# Minibinder substitutions against ribosomal protein L7A

The target is large subunit ribosomal protein L7A from Eubacteriaceae.

Target sequence: MLNKLGCSKNRVVGFKQTRKAIQEGRAKVVFLAKDVEKNLLEKIEELCKINNVELIYITTMKELGKACNIDVKAACAALIYDK

Starting binder: MSEEERKKRIKEIQEKYDEKIDELLEKSGLSENDSDVATIYAILDYVYFMNGDITFAKIYLKALERYLEKNPENRESSKELYELMKEFIEEVEQ

Structure prediction before any mutation:
């Protein structure tokens, strides 16, 4: 699942895009870095719980950014269903 | 200005730029999963979740400037998005 984040076609990055994907029912699985701000952590956890979306924790934002194949740290990301 | 007034001001600025970013992405045709879009949204998370503390936003503004310097041949739409982000961060800082 994590290695699929490197393929850009079915992945979004960031809270705004992840929230949108969850709320639209398009999020297959959500990844959340453990070293993010408390407010972001709580908001993503609540969204996934309410919408019954699988949540996977990643140790650091640096690791998640690398998995998404971007040059910056990433706080959260989602794999999305094909359309 | 009180802390509550500052947080309200920052929230209003965030709402303004959320709309501007959405419009730019629709106009540009950039995919939501494009690497440049992903990079920008990763940076936005620090601004949206700073709770009025812009220290990390300044760090990520510097990262954005470095990114633009390293990638001058980037697509015009991606550059417009980065410039909009810089405006947002500067407005929040004021």
């Amino acid at each position: 699942m994590l290695n699929k984040l490197g393929c850009s076609k079915n992945r979004v990055v960031g809270f705004k895009q992840t929230r949108k994907a969850i709320q639209e029912g398009r999020a297959k699985v959500v990844f959340l870095a453990k070293d993010v701000e408390k407010n972001l952590l709580e908001k993503i956890e609540e969204l996934c719980k309410i919408n019954n979306v699988e949540l996977i924790y990643i140790t650091t934002m640096k690791e998640l950014g690398k998995a998404c194949n971007i040059d910056v740290k990433a706080a959260c990301a989602a794999l999305i269903y094909d359309k | 200005m009180s802390e509550e007034e500052r947080k309200k001001r920052i929230k209003e600025i965030q709402e303004k730029y959320d709309e501007k970013i959405d419009e730019l992405l629709e106009k540009s045709g950039l995919s939501e999963n494009d690497s440049d879009v992903a990079t920008i949204y990763a940076i936005l998370d620090y601004v949206y979740f700073m709770n009025g503390d812009i220290t990390f936003a300044k760090i990520y503004l510097k990262a954005l400037e470095r990114y633009l310097e390293k990638n001058p041949e980037n697509r015009e739409s991606s550059k417009e998005l980065y410039e909009l982000m810089k405006e947002f961060i500067e407005e929040v800082e004021q």

All structures and outcomes here are computed, and none has been confirmed by experiment.

## The binder's loop and first helix

Trial 1 tests N33D+Y67N on the starting design, which serves as the first parent. Predicted binding is essentially unchanged. In the binder's loop, Asp33 gives up asparagine's hydrogen bonds to the target's Ser8 and Lys9 backbone and forms one to the Asn10 backbone, plausibly an even trade. Binder position 67 makes no stable contact as either residue. The parent stays.

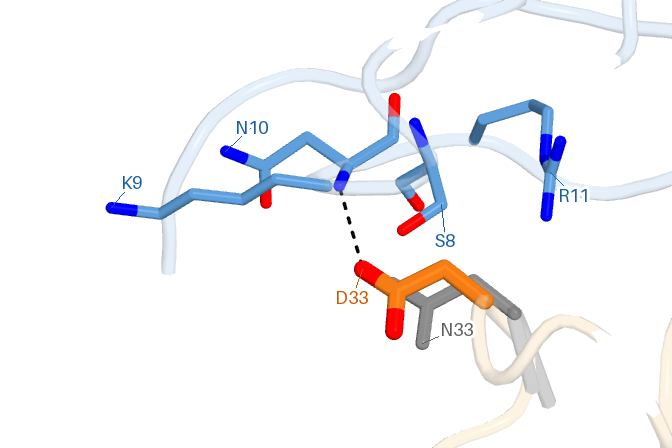
N33D beside target Ser8, Lys9, Asn10 and Arg11, with the old side chain gray, the new one orange and the target's residues blue. Here and below, any dashes link polar atoms that lie close in one sampled model; the text counts only contacts that most of the models share.

Trial 2 introduces D18S, with which the binder is expected to bind more tightly. Asp18, in the first helix, lies against target Lys16 and hydrogen-bonds to it through the backbone, whereas Ser18 has no lasting contact. Elsewhere, binder Asp22, Met50 and Ile59 settle against target Lys16, Met61 and Val72, respectively. The smaller residue may let the helices seat differently, though its own contacts do not explain the gain. This variant becomes the parent.

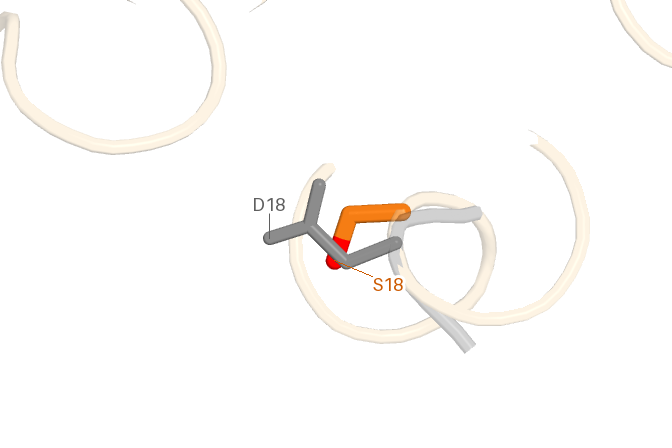
D18S, with the old binder laid onto the new pose and no target residue near enough to draw.

In trial 3, the binder bearing D22E is predicted to engage the target less tightly than the parent does. Asp22, also in the first helix, forms a salt bridge with target Lys16. Glu22 only grazes target Lys16, Gln17 and Lys20. The charge is the same, so the extra methylene probably carries the carboxylate out of position. Asp22 is retained.

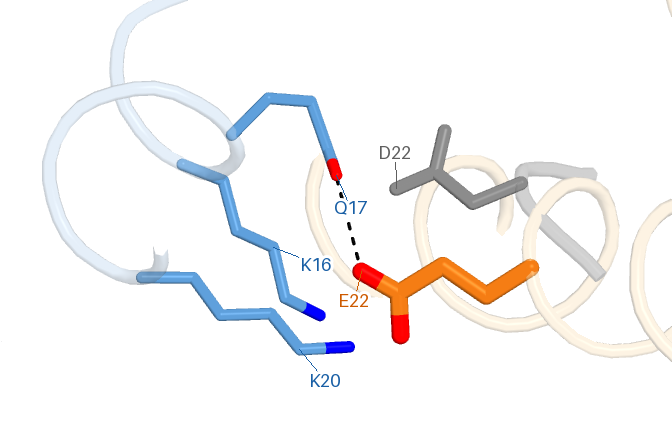
D22E near target Lys16, Gln17 and Lys20, with the old binder laid onto the new pose.

Trial 4 alters the binder by D22P+Y46M, and its modelled grip loosens. Pro22 cannot pair with target Lys16, and proline tends to disturb a helix. In the second helix, Met46 rests on target Met61 and Lys73, where Tyr46 only brushes Lys73. The missing salt bridge would fit trial 3, but the two effects are not separated. Neither substitution is kept.

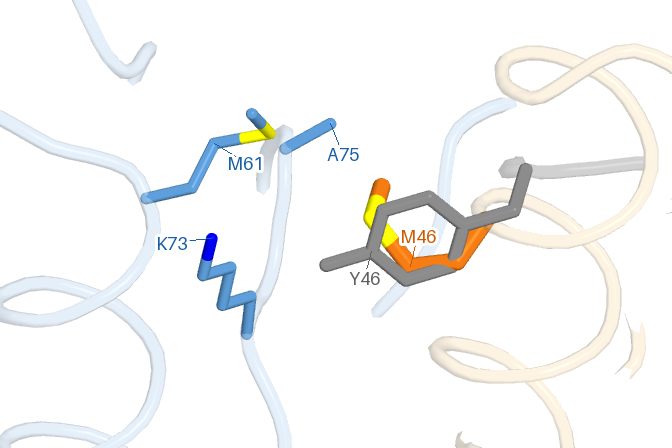
Y46M with target Met61, Lys73 and Ala75.

## The second helix and the loop before it

Trial 5 tests D45H, and predicted binding is severely impaired. Asp45, in the second helix, nestles against target Gly14 and Phe15 and hydrogen-bonds to the Phe15 backbone. With histidine, the complex has no reliable placement. A bulky ring is probably a poor replacement for a small carboxylate so close to the target's main chain. The parent stands.

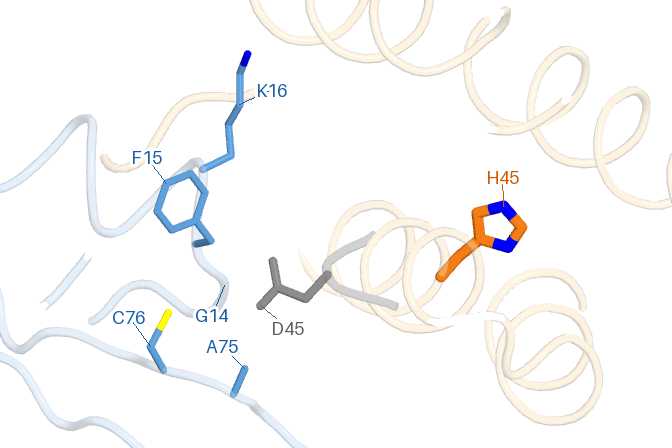
D45H near target Gly14, Phe15 and Lys16, with the variant laid onto the earlier design's pose.

With N33S+F49M in trial 6, the binder is expected to bind more tightly. The parent's Asn33 bonds to the backbone of target Lys9. Ser33 instead bonds to the backbone of Asn10 and Arg11, while lying along Ser8, Lys9 and Arg11. In the second helix, Phe49 touches target Phe15, Leu40 and Lys43, whereas the flexible Met49 reaches Val36, Leu40, Met61 and Ala75, an entirely nonpolar set. Either substitution could account for the gain, and both pass into the new parent.

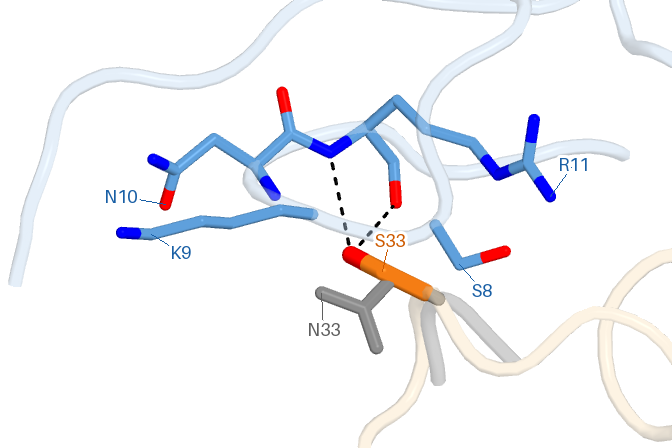
N33S with target Ser8, Lys9, Asn10 and Arg11.

In trial 7, the binder bearing S33Y+M49N is predicted to engage the target far less tightly than the parent does. Tyr33 spreads over target Lys9 through Val12 but lacks serine's side-chain hydrogen bonds. Asn49 bonds to the backbone of target Glu37, yet retains only Val36 from methionine's hydrophobic patch. Each site loses chemistry that seems to suit it, and the pair is dropped.

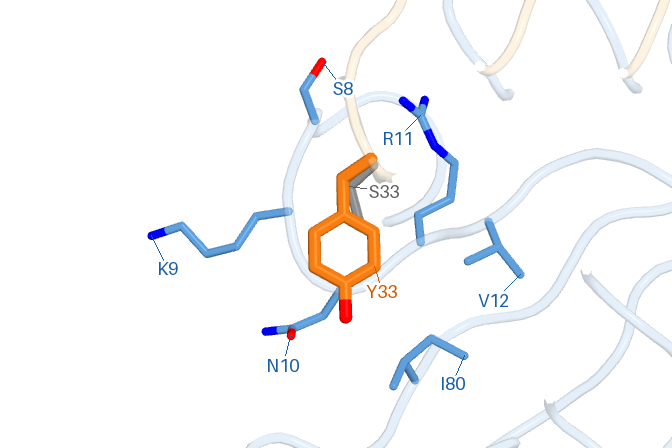
S33Y beside the target stretch from Ser8 to Val12, along with Ile80.

Trial 8 alters the binder by D45N, and its computed grip loosens sharply. Asn45 still touches target Gly14 but loses both the packing and the backbone hydrogen bond at Phe15. Binder Glu32 also parts from target Val12 and Arg26. Asparagine is almost the size of aspartate, so bulk alone is an unlikely explanation at this position. The site appears to need the carboxylate, a strong acceptor for a backbone NH. Asp45 stays.

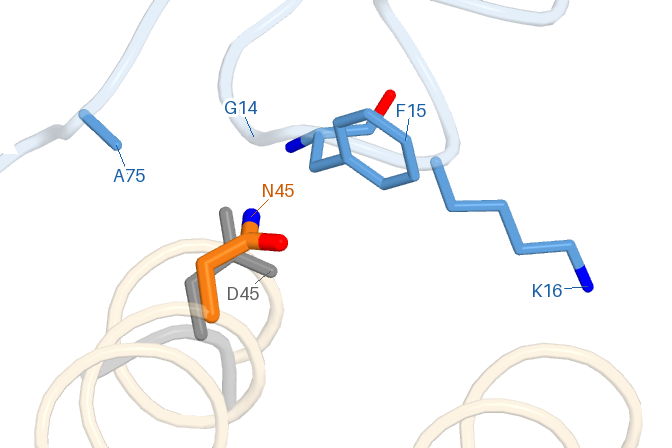
D45N with target Gly14, Phe15, Lys16 and Ala75.

Trial 9 tests E32H+T39I, and predicted binding is greatly impaired. Glu32, in the binder's loop, lies on target Val12 and forms a salt bridge with Arg26. His32 exchanges both for a hydrogen bond to target Gln17, and neighbouring Ser33 loses its bond to the target's Asn10 backbone. In the second helix, Ile39 adds target Ile70 to threonine's contact with Val72. A poorly anchored loop is a plausible cause, although Ile39 may contribute. The parent is retained.

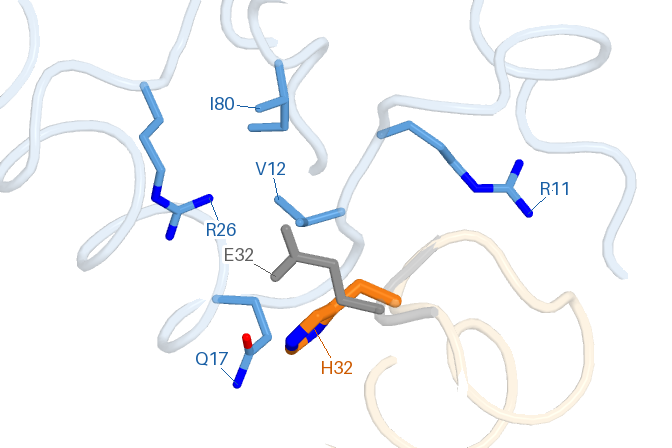
E32H among target Arg11, Val12, Gln17, Arg26 and Ile80.

With S33T+A42L in trial 10, the binder is expected to bind much less tightly. Thr33 has a hydroxyl but does not reproduce serine's bonds to the backbone of target Asn10 and Arg11. In the second helix, Ala42 touches only target Ala74, while Leu42 also meets Val13, Ile70 and Val72. Binder Ala38 meanwhile loses target Val13, suggesting that leucine props the helix away. Neither substitution is carried forward.

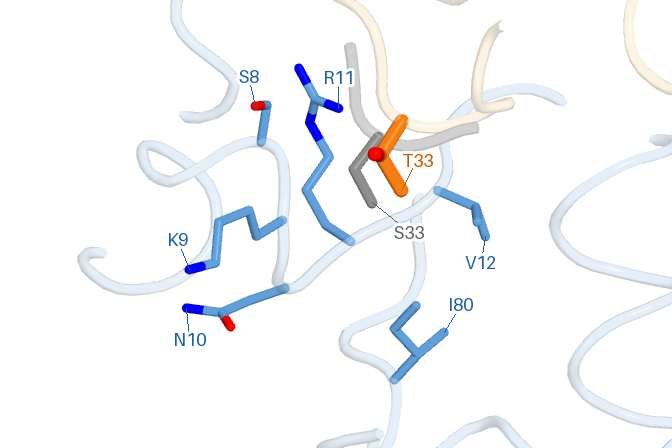
S33T beside target Ser8 through Val12, along with Ile80.

In trial 11, the binder bearing E32A+D45A is predicted to engage the target far less tightly than the parent does. No dependable pose emerges. The alanines remove the carboxylates that meet target Arg26 and the Phe15 backbone. Given trials 5 and 8, losing Asp45 could be enough, so this says little about Glu32 alone. Both acidic residues stay.

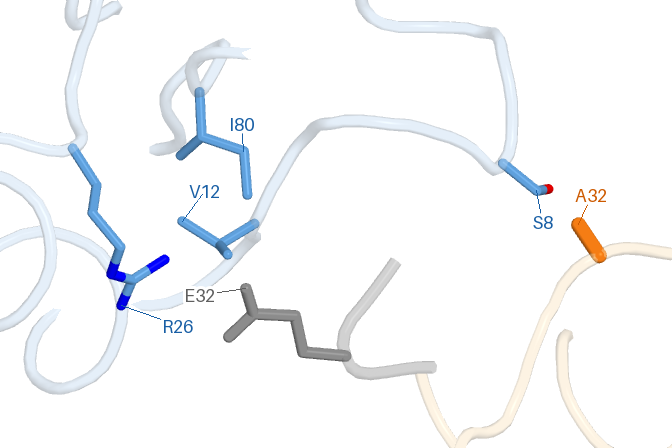
E32A near target Ser8, Val12, Arg26 and Ile80, with the variant laid onto the earlier design's pose.

Trial 12 alters the binder by I43G, and its modelled grip becomes much looser. Ile43, in the second helix, presses on target Val72, which glycine scarcely reaches. The substitution probably costs both hydrophobic burial and helix stability, since glycine makes the backbone more flexible. The parent keeps Ile43.

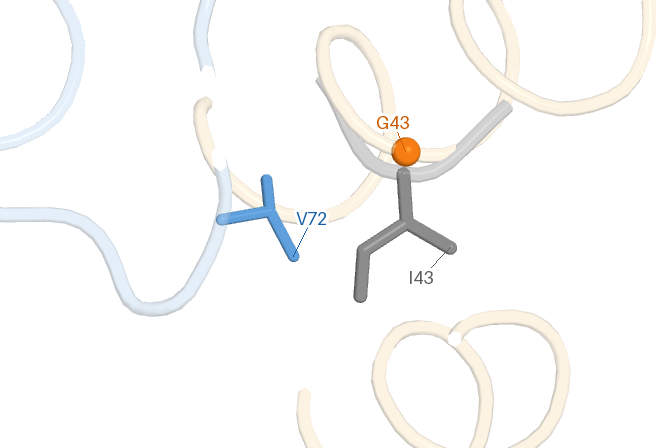
I43G opposite target Val72.

## The third helix and neighbouring contacts

Trial 13 tests Q14S+F56E, and predicted binding is improved. Binder position 14, in the first helix, makes no persistent contact before or after. Phe56, in the third helix, also makes none, but Glu56 lies against target Val72 and Lys73, with a salt bridge to Lys73 and a hydrogen bond to its backbone. This new foothold is the likelier source of the gain, though the substitutions are not tested apart. Both enter the new parent.

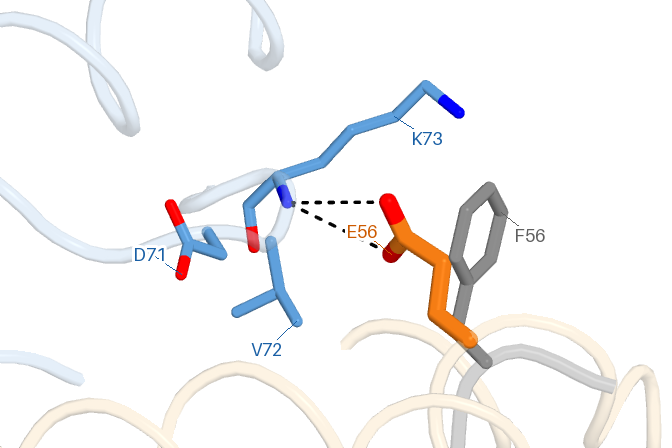
F56E with target Asp71, Val72 and Lys73.

With L30I+S35P in trial 14, the binder is expected to bind less tightly. Binder loop position 30 has no steady contact as either residue. Ser35, early in the second helix, hydrogen-bonds to target Ser8, which Pro35 can only lean against. Binder Glu56 also loses its hold on target Val72 and Lys73, hinting at a wider shift in the pose. The parent stays.

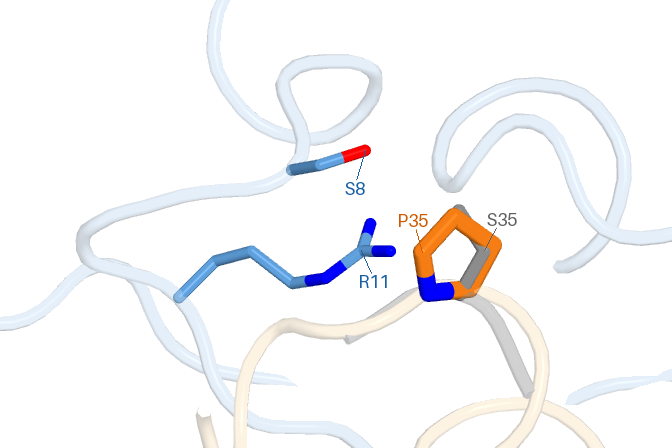
S35P with target Ser8 and Arg11.

In trial 15, the binder bearing T39I+E90A is predicted to engage the target less tightly than the parent does. Position 90, in the binder's fourth helix, has no stable contact in either form. Ile39 again adds target Ile70 to Val72, but binder Glu56 loses its contact with Val72 and its bond to the Lys73 backbone. The larger side chain may displace that target loop, although an indirect effect of Ala90 is possible. Both are discarded.

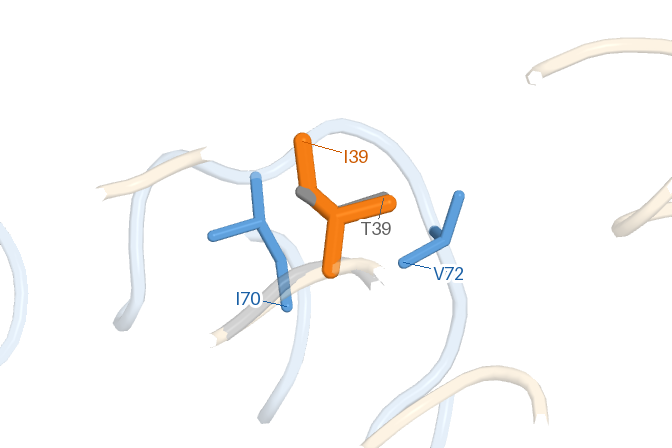
T39I with target Ile70 and Val72.

Trial 16 alters the binder by T39M+I43Y, and its computed grip loosens greatly. Met39 extends threonine's reach from target Val72 to Ile70, and Tyr43 takes over isoleucine's contact with Val72. Binder Glu56 again loses Val72 and the Lys73 backbone bond, while binder Tyr46 leaves target Met61. Two larger residues around one valine probably crowd the site. The parent is retained.

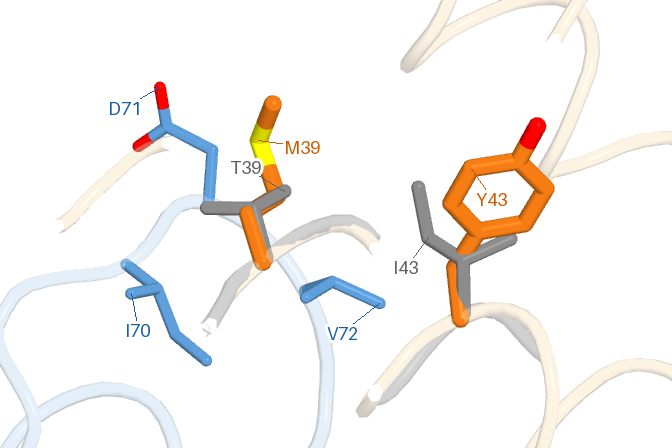
T39M+I43Y with target Ile70, Asp71 and Val72.

Trial 17 tests E56Q, and predicted binding is about the same. Gln56 preserves the packing on target Val72 and Lys73 and the backbone hydrogen bond, but has no charge for a salt bridge. Shape and hydrogen bonding therefore seem to matter more here than charge, unlike at binder position 45. The parent keeps Glu56.

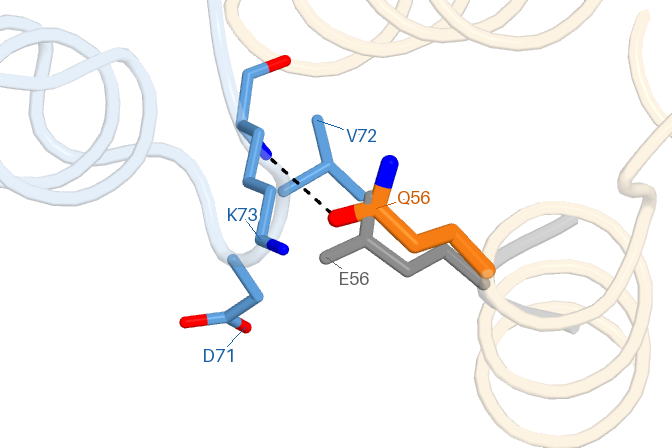
E56Q with target Asp71, Val72 and Lys73.

## The whole interface

The best design is the trial 13 variant, carrying Q14S+D18S+N33S+F49M+F56E. It is predicted to bind far better than the starting design, with a confidently modelled interface.

Final binder: MSEEERKKRIKEISEKYSEKIDELLEKSGLSESDSDVATIYAILDYVYMMNGDITEAKIYLKALERYLEKNPENRESSKELYELMKEFIEEVEQ

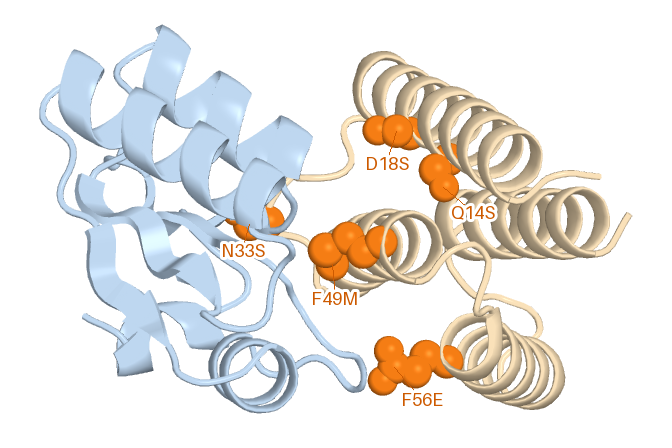
The whole final complex, with the target pale blue, the binder pale orange and the side chains that differ from the start as orange spheres.

The predictions favor short polar side chains against the target's exposed backbone. The clearest case is binder Asp45 at target Gly14 and Phe15, where even asparagine is a poor substitute. The best design also places Ser33 against target Asn10 and Arg11, Ser35 at target Ser8, and a small Ser18 beside target Lys16. Binder Asp22 and Glu32 pair with target Lys16 and Arg26, while either glutamate or glutamine at binder position 56 serves the target's Lys73 backbone.

On the nonpolar surface, the predictions favor a close fit: flexible binder Met49 among target Phe15, Val36, Leu40, Met61 and Ala75, small Ala42 against target Ala74, and Thr39 and Ile43 against target Val72. They argue against replacing Asp45, lengthening Asp22 or stripping Ile43 down to glycine. More tentatively, since the evidence comes from paired substitutions, they disfavor proline at binder positions 22 and 35, losing the acid at 32, a polar residue at 49, and added bulk at 33, 39, 42 or 43.